# Mutational analysis of an antibody Fv designed against a ParE toxin

The target was ParE from Bacteroidota, the toxin of the type II toxin-antitoxin system parDE. The site was a largely helical surface where acidic residues lay beside tyrosines and leucines.

Target sequence: MEEESSYVVDITPEGETYYYDLLKYLYSTHSEESADRKSDEILDMALSLDKMPNRGSDEDKLAFLGVGHKYLLYEVTTRKTIKIIYFIDNSAKMVYVTDFFPTEMDDSRIEERNQ

Starting Fv: VH: EVQLVESGGGLVRPGRSLRLSCTVSGFDLSDYSMSWVRQAPGKGLEWISFIRNIDDGTTKEYAASVKGRFTISRDDSKNIAYLQMNSLKTEDTAVYYCTRIGNRRLKYSRAHRMSVWGQGTTVTVSS VL: DIQMTQSPSSLSASVGDRVTITCRTSQDITRSVAWYQQKPGKAPKLLIFDARILFTGVPSRFSGSGSGTVFTLTISSLQPEDFAAYYCQQGLNNKITFGQGTRLEIK

The two are predicted to dock like this:
């Protein structure tokens, strides 16, 4: 019997704020059509964590918290990527998306934004 | 280049019919919902109708002021949207704009915007 | 139907002024608000959508804020080309409603 684990994905209030910052960036730097597509794809990737959320990579910058933060990568351009940072509560069957982090920013900002 | 061009406006008598066309270029009409907005002389903007894209069921909505008299439609293969206006009244006198609704996915609130507008076509209903 | 009321209905201001236009709704629409600028004889242009997102190509002196039932459009330093009519718009519940408009005139 194959059982597909299904989680509820919740974007935290902080995650929502960072997603809106990302929207402002996309519409200021891309055509309307490109910004629409990229914003939809990023959100869809985050919401896809309702299944197989362990597939993400470990976020080493947050390892000191002991929560087990992970990330997925979305490529905006060949030189700009977004880390979708999250953690899993297996007992509650929840995934909490906490950040949409542009990788061109100083990595120390990951620690600041996700405490 | 993304562009909308309205045509078919003119002077008509009350009770008559007129069909407006909105010809699109620079994008695939089938991906987008489309809307009509009118503006009477010296007045504000009034939404009239919109028609959803195929992926959202091609459903239609109308403002109460025109429901039963106006019909919105689309021909995606020709990249044209239409507004059929029947039983015209003098209060239908306005500039009529076609607009493209936001992005392809209407379920997100950010799609509830009219980012592309035509230049408008004038309809005058007068005896 | 959701009612949208703009205030003020007209406003006189000088170049360089900070201007705020308010839109109030008859029910909670979360952030489903867009703002448009219209000059005489021209089609409207989208400025702001989703309450706070500046549309592509719009100058950064424009900003939006609000949620729920009260929304504002702010112009931080008025320029000569900003004298126009302004409209708020909502799209919740499969219908679209515009505010009645605000006319911004040179003082």
């Amino acid at each position: 019997m194959e059982e597909e684990s299904s989680y509820v994905v919740d974007i935290t209030p902080e995650g929502e704020t960072y997603y809106y910052d990302l929207l402002k960036y996309l519409y200021s730097t891309h055509s309307e059509e490109s910004a629409d597509r990229k914003s939809d794809e990023i959100l869809d990737m985050a919401l896809s964590l309702d299944k197989m959320p362990n597939r993400g990579s470990d976020e080493d910058k947050l390892a000191f918290l002991g929560v087990g933060h992970k990330y997925l990568l979305y490529e905006v351009t060949t030189r700009k990527t977004i880390k979708i940072i999250y953690f899993i509560d297996n007992s509650a069957k929840m995934v909490y998306v906490t950040d949409f982090f542009p990788t061109e920013m100083d990595d120390s900002r990951i620690e600041e934004r996700n405490q | 280049e993304v562009q909308l061009v309205e045509s078919g406006g003119g002077l008509v008598r009350p009770g008559r019919s007129l069909r407006l066309s909105c010809t699109v270029s620079g994008f695939d009409l089938s991906d987008y919902s489309m809307s009509w907005v009118r503006q009477a002389p010296g007045k504000g903007l009034e939404w009239i109708s919109f028609i959803r894209n195929i992926d959202d069921g091609t459903t239609k909505e109308y403002a109460a002021s025109v429901k039963g008299r106006f019909t919105i439609s689309r021909d995606d293969s020709k990249n044209i949207a239409y507004l059929q206006m029947n039983s015209l009244k003098t209060e239908d006198t306005a500039v009529y704009y076609c607009t493209r609704i936001g992005n392809r996915r209407l379920k997100y609130s950010r799609a509830h915007r009219m980012s592309v507008w035509g230049q408008g076509t004038t309809v005058t209903v007068s005896s | 139907d959701i009612q949208m009321t703009q205030s003020p209905s007209s406003l006189s201001a000088s170049v360089g002024d900070r201007v705020t236009i308010t839109c109030r709704t008859s029910q909670d629409i979360t952030r489903s608000v867009a703002w448009y600028q219209q000059k005489p004889g021209k089609a409207p242009k989208l400025l702001i959508f989703d309450a706070r997102i500046l549309f592509t190509g719009v100058p950064s002196r424009f900003s939006g804020s609000g949620s729920g039932t009260v929304f504002t459009l702010t112009i931080s330093s008025l320029q000569p080309e900003d004298f126009a009519a302004y409209y708020c718009q909502q799209g919740l519940n499969n219908k679209i409603t515009f505010g009645q408009g605000t006319r911004l005139e040179i003082k």

Residues were numbered sequentially along each chain. All structures and binding outcomes came from prediction, and none was measured.

At the start, heavy-chain CDR-H3 faced target E32, E33, D36, D40 and D44, while the light chain covered target Y20, L23 and Y27. Each round mutated the best design so far, termed the parent.

## 1. Heavy-chain R100H/R105Y

With heavy-chain R100H/R105Y in place, the target was predicted to be engaged far worse than by the parent. Both arginines sat in CDR-H3, where R100 had formed salt bridges with target E32 and E33, and R105 with target D44. The variant could not be placed reliably. Tyrosine is neutral and histidine mostly so, making lost charge pairing a plausible cause. The parent was kept.

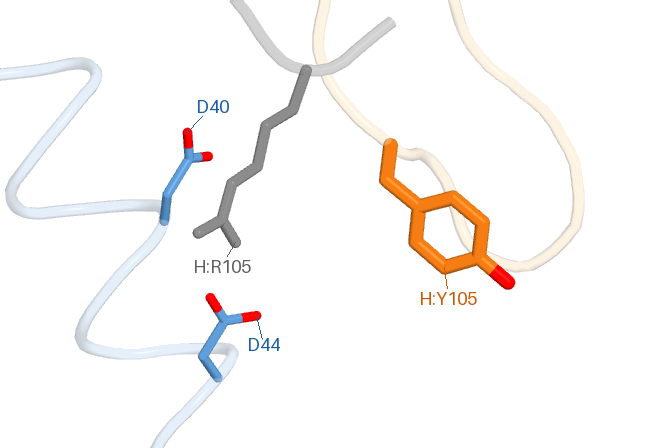
Heavy-chain R105Y is overlaid on the parent's pose near target D40 and D44, with the old side chain gray, the new one orange and target residues blue. Here and below, any dashes link polar atoms that lie close in one sampled model; the text counts only contacts that most of the models share.

## 2. Heavy-chain Y32D/light-chain F55H

The predicted affinity of the heavy-chain Y32D/light-chain F55H variant stayed about level with the parent, which was retained. Heavy-chain Y32 in CDR-H1 had only grazed target E33, and aspartate made no lasting contact. In CDR-L2, histidine barely reached target E32, against which phenylalanine had packed. The pose shifted: heavy-chain Y108 left target L43, while heavy-chain K107 gained a hydrogen bond to the target V9 backbone. Such exchanges may have balanced out.

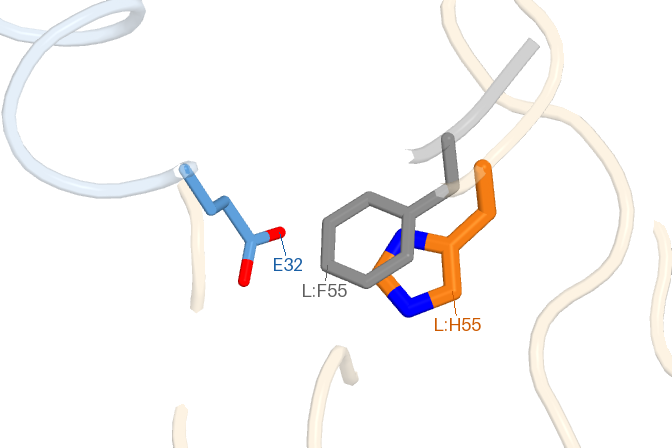
Light-chain F55H is shown with target E32.

## 3. Heavy-chain R100K/light-chain L54Y

The computed reading on heavy-chain R100K/light-chain L54Y was a probable loss in affinity. Lysine kept the salt bridge to target E32 but lost that to E33, perhaps because its amine cannot span neighboring carboxylates as arginine's broad guanidinium can. Light-chain position 54 in CDR-L2 merely brushed target Y27 before and after. Neither mutation was kept.

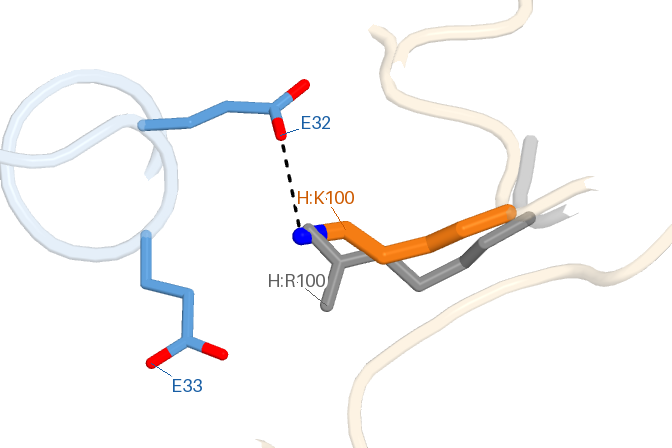
Heavy-chain R100K is shown with target E32 and E33.

## 4. Heavy-chain R105V/R110N

Prediction flagged heavy-chain R105V/R110N for a possible large loss of affinity. R105 had paired with target D44, while R110, also in CDR-H3, had paired with target D40, hydrogen-bonded to S39 and rested against L23. Neither shorter, neutral replacement held a contact. The pose moved, and heavy-chain R113 lost its salt bridge to target E32. Reduced attraction to the acidic surface probably contributed, and the parent stood.

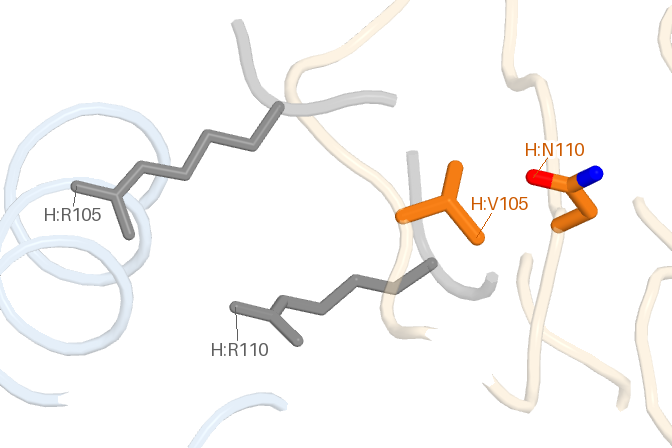
Heavy-chain R105V/R110N is shown with the parent overlaid on the new pose and no target residue near enough to draw.

## 5. Heavy-chain R105P/light-chain D50E

Heavy-chain R105P/light-chain D50E was expected to weaken binding. Proline gave up the salt bridge to target D44 for packing against L23 and a backbone hydrogen bond to Y19. Light-chain E50 in CDR-L2 hydrogen-bonded through its backbone to target Y20, which aspartate had only skimmed. These gains apparently did not repay the lost charge pair and the separation of heavy-chain Y108 from target L43. The variant was dropped.

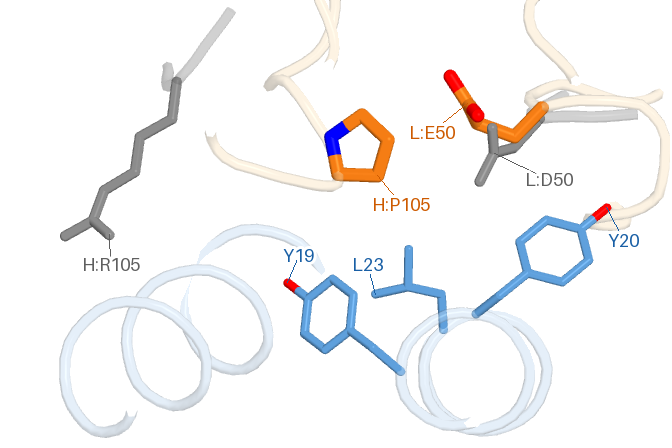
Heavy-chain R105P/light-chain D50E is shown with target Y19, Y20 and L23, the parent overlaid on the new pose.

## 6. Heavy-chain R100Q/light-chain D50K

Variant heavy-chain R100Q/light-chain D50K gave a large predicted affinity loss and was discarded. No dependable pose emerged. Glutamine lacks the charge that had tied heavy-chain R100 to target E32 and E33, a likely liability. Light-chain D50 had scarcely met target Y20, but harm from reversing its charge could not be excluded.

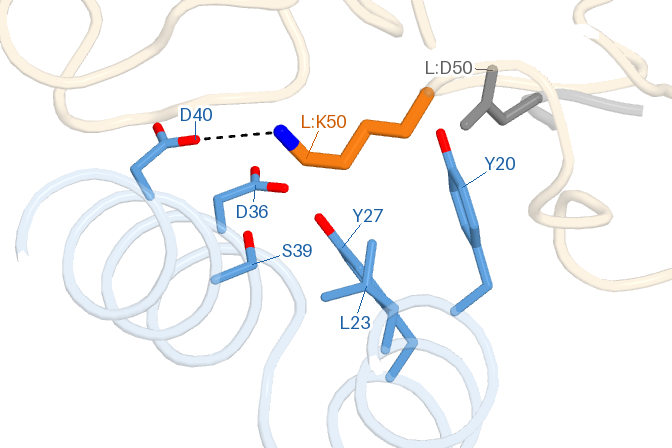
Light-chain D50K is shown with target Y20, L23, Y27, D36, S39 and D40.

## 7. Heavy-chain G26A/V116N

With heavy-chain G26A/V116N in place, modelled engagement was far poorer than for the parent, which was kept. G26 in CDR-H1 had lightly touched target E33, and alanine made no stable contact. Position 116 in CDR-H3 stayed at the fringe of target E32. These small contact changes did not explain the result.

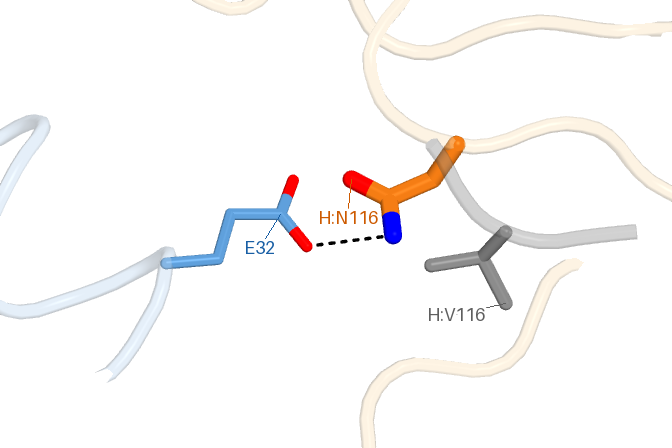
Heavy-chain V116N is shown with target E32.

## 8. Heavy-chain N103D/R105P

The heavy-chain N103D/R105P variant's predicted affinity sank far below the parent's. N103 in CDR-H3 had lain against target D36 and hydrogen-bonded to D40. Aspartate there would probably be repelled by both, while proline removed the charge that had paired with target D44. The variant's pose was unresolved, and it was set aside.

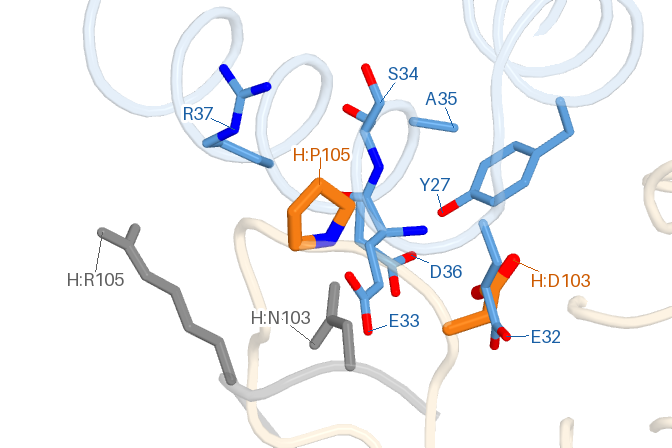
Heavy-chain N103D/R105P is overlaid on the parent's pose with target Y27 and E32 through R37.

## 9. Heavy-chain N103D/R113H

For heavy-chain N103D/R113H, the computed reading was a probable large loss in affinity. R113 in CDR-H3 had formed salt bridges with target E32 and D36, which a shorter, mostly neutral histidine would struggle to keep. Again no reliable pose was found, and the effects of adding an acid and removing an arginine could not be separated. The starting design remained the parent.

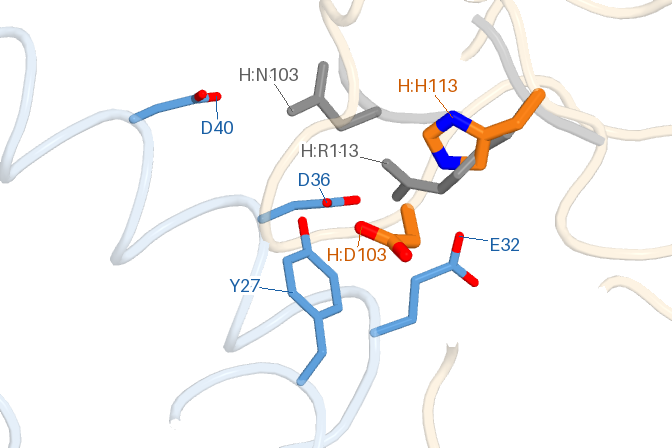
Heavy-chain N103D/R113H is overlaid on the parent's pose with target Y27, E32, D36 and D40.

## 10. Heavy-chain G102R/light-chain R52D

Prediction flagged heavy-chain G102R/light-chain R52D for a possible affinity gain. Glycine in CDR-H3 had hardly reached target E32 and D36, whereas arginine formed salt bridges with target D36 and D40, packed against D36 and hydrogen-bonded to its backbone. In CDR-L2, an arginine beside the like-charged target K24 became an aspartate that packed and paired with it.

The pose shifted, bringing heavy-chain R104 to target D44 and heavy-chain Y108 to target I11. Both mutations improved charge complementarity, so either or both may have helped. This variant became the parent.

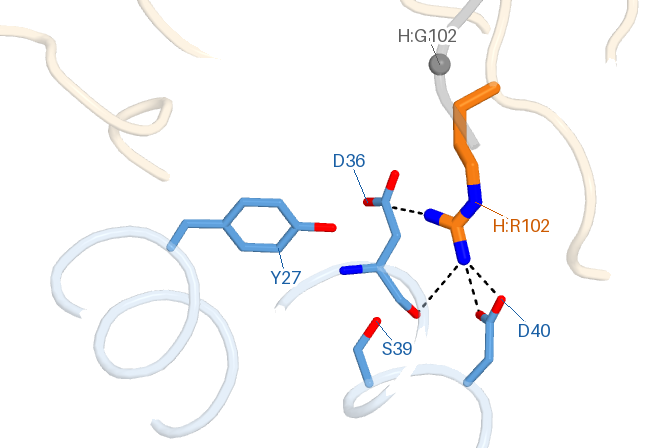
Heavy-chain G102R is shown with target Y27, D36, S39 and D40.

## 11. Heavy-chain R104V/light-chain F49W

Heavy-chain R104V/light-chain F49W was expected to weaken binding relative to the new parent. R104 in CDR-H3 had bridged target D40 and D44, but valine only grazed target L23. Light-chain framework position 49 lay against target Y27 with either ring. New contacts from heavy-chain L106 and K107 apparently did not offset the lost salt bridges, although the bulkier tryptophan may also have had a cost. The parent was kept.

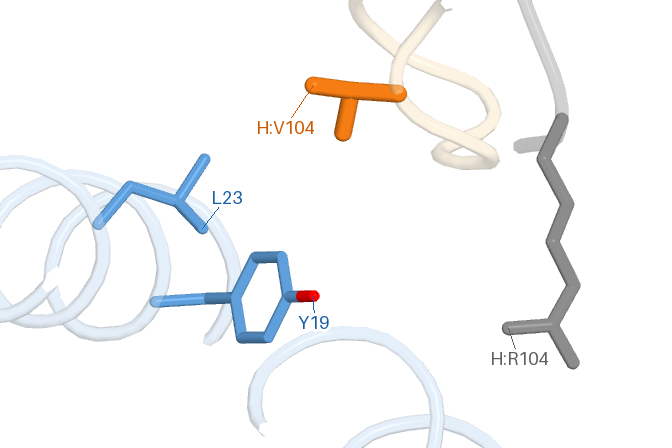
Heavy-chain R104V is shown with target Y19 and L23, the parent overlaid on the new pose.

## 12. Heavy-chain R102G/K107R

Variant heavy-chain R102G/K107R gave a predicted affinity loss and was not kept. Restoring glycine erased that position's contacts with target D36 and D40, and heavy-chain R104 lost its salt bridge to target D44. Farther along CDR-H3, R107 packed against target L47, whereas lysine had skimmed target V9. The result supported a role for heavy-chain R102 without isolating it.

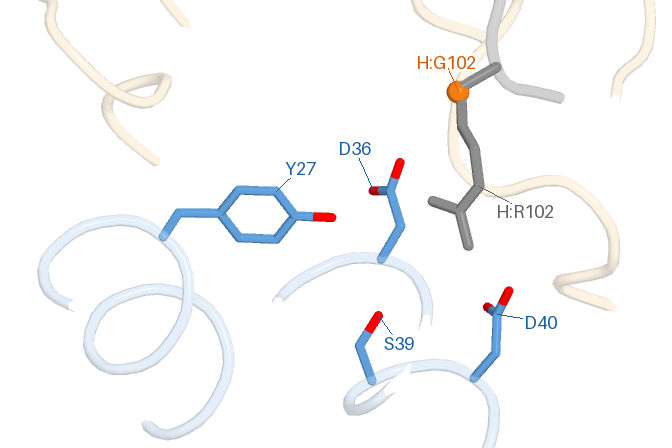
Heavy-chain R102G is shown with target Y27, D36, S39 and D40.

## 13. Heavy-chain R110N/light-chain D50H

With heavy-chain R110N/light-chain D50H in place, the target was predicted to be engaged better than by the parent. Unlike in round 4, heavy-chain R110 had no persistent contact to lose, and asparagine lightly touched target Y20. Light-chain H50 turned a marginal contact with that tyrosine into packing, plausibly because an imidazole suits an aromatic neighbor better than a carboxylate does.

Heavy-chain L106 settled against target E16 and Y19, and heavy-chain V2 against target E33, while heavy-chain Y108 left target I11 and light-chain R31 lost its packing against target Y20. Neither mutation could be credited alone, and both were carried forward.

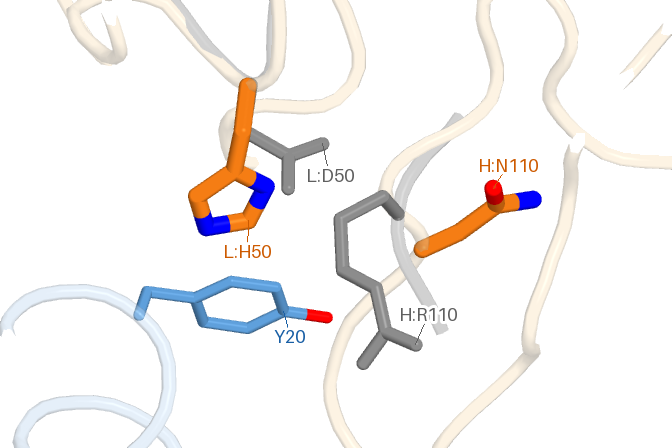
Heavy-chain R110N/light-chain D50H is shown with target Y20, the parent overlaid on the new pose.

## 14. Light-chain I53V/F55H

The light-chain I53V/F55H variant's predicted affinity stayed roughly level with the parent, which was retained. In CDR-L2, the smaller valine kept target L23 and K24 but lost Y20, and histidine reproduced phenylalanine's packing against target Y27 and E32. Light-chain T56 gained contact with target E32 as heavy-chain A111 left target Y20. The loop appeared to tolerate modest trimming.

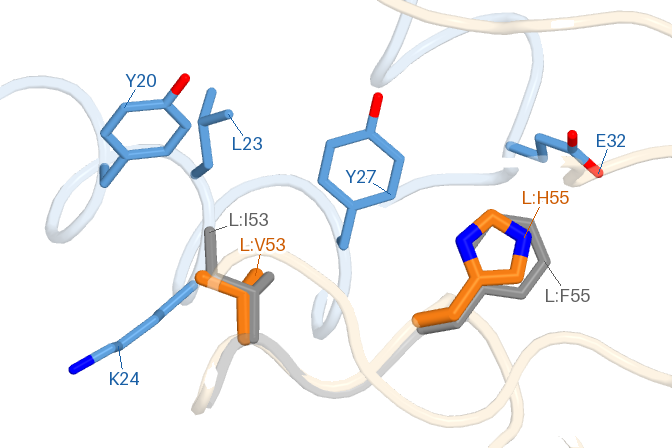
Light-chain I53V/F55H is shown with target Y20, L23, K24, Y27 and E32.

## Final design and predicted preferences

The best design arose in round 13 and carried heavy-chain G102R/R110N and light-chain D50H/R52D. It was predicted to bind far better than the start, with a confidently modelled interface.

Final Fv: VH: EVQLVESGGGLVRPGRSLRLSCTVSGFDLSDYSMSWVRQAPGKGLEWISFIRNIDDGTTKEYAASVKGRFTISRDDSKNIAYLQMNSLKTEDTAVYYCTRIRNRRLKYSNAHRMSVWGQGTTVTVSS VL: DIQMTQSPSSLSASVGDRVTITCRTSQDITRSVAWYQQKPGKAPKLLIFHADILFTGVPSRFSGSGSGTVFTLTISSLQPEDFAAYYCQQGLNNKITFGQGTRLEIK

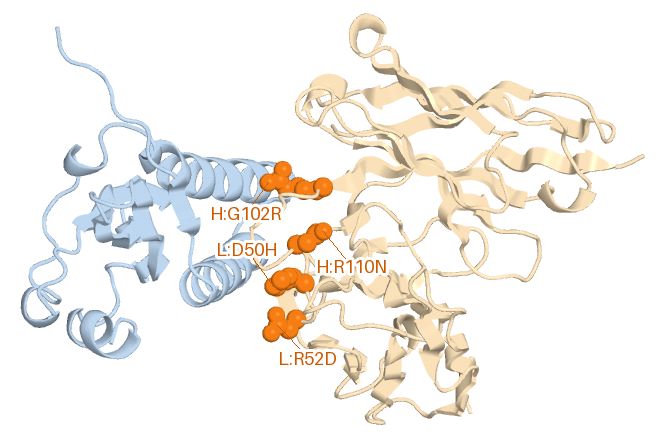
The final complex is shown with the target pale blue, the binder pale orange and side chains that differ from the start as orange spheres.

The predictions favored arginines at heavy-chain 100, 102, 104 and 113, facing the acidic track of target E32, D36, D40 and D44. Placement seemed to matter more than total charge, since heavy-chain R110 could be replaced once it had no partner. Nearby, hydrophobic heavy-chain L106 lay against target E16, Y19, Y20 and L43, heavy-chain K107 paired with target D10, and the backbone of heavy-chain 107 to 109 hydrogen-bonded to target E16.

On the light chain, the predictions favored an acid at 52 opposite target K24, rings at 49, 50 and 55 against target Y20 and Y27, and an aliphatic residue at 53 beside target L23. They disfavored replacing salt-bridged CDR-H3 arginines, even with lysine, adding an acid at heavy-chain 103, and the unexplained heavy-chain G26A/V116N pair. Because every mutation came with a partner, each single-position preference remained an inference.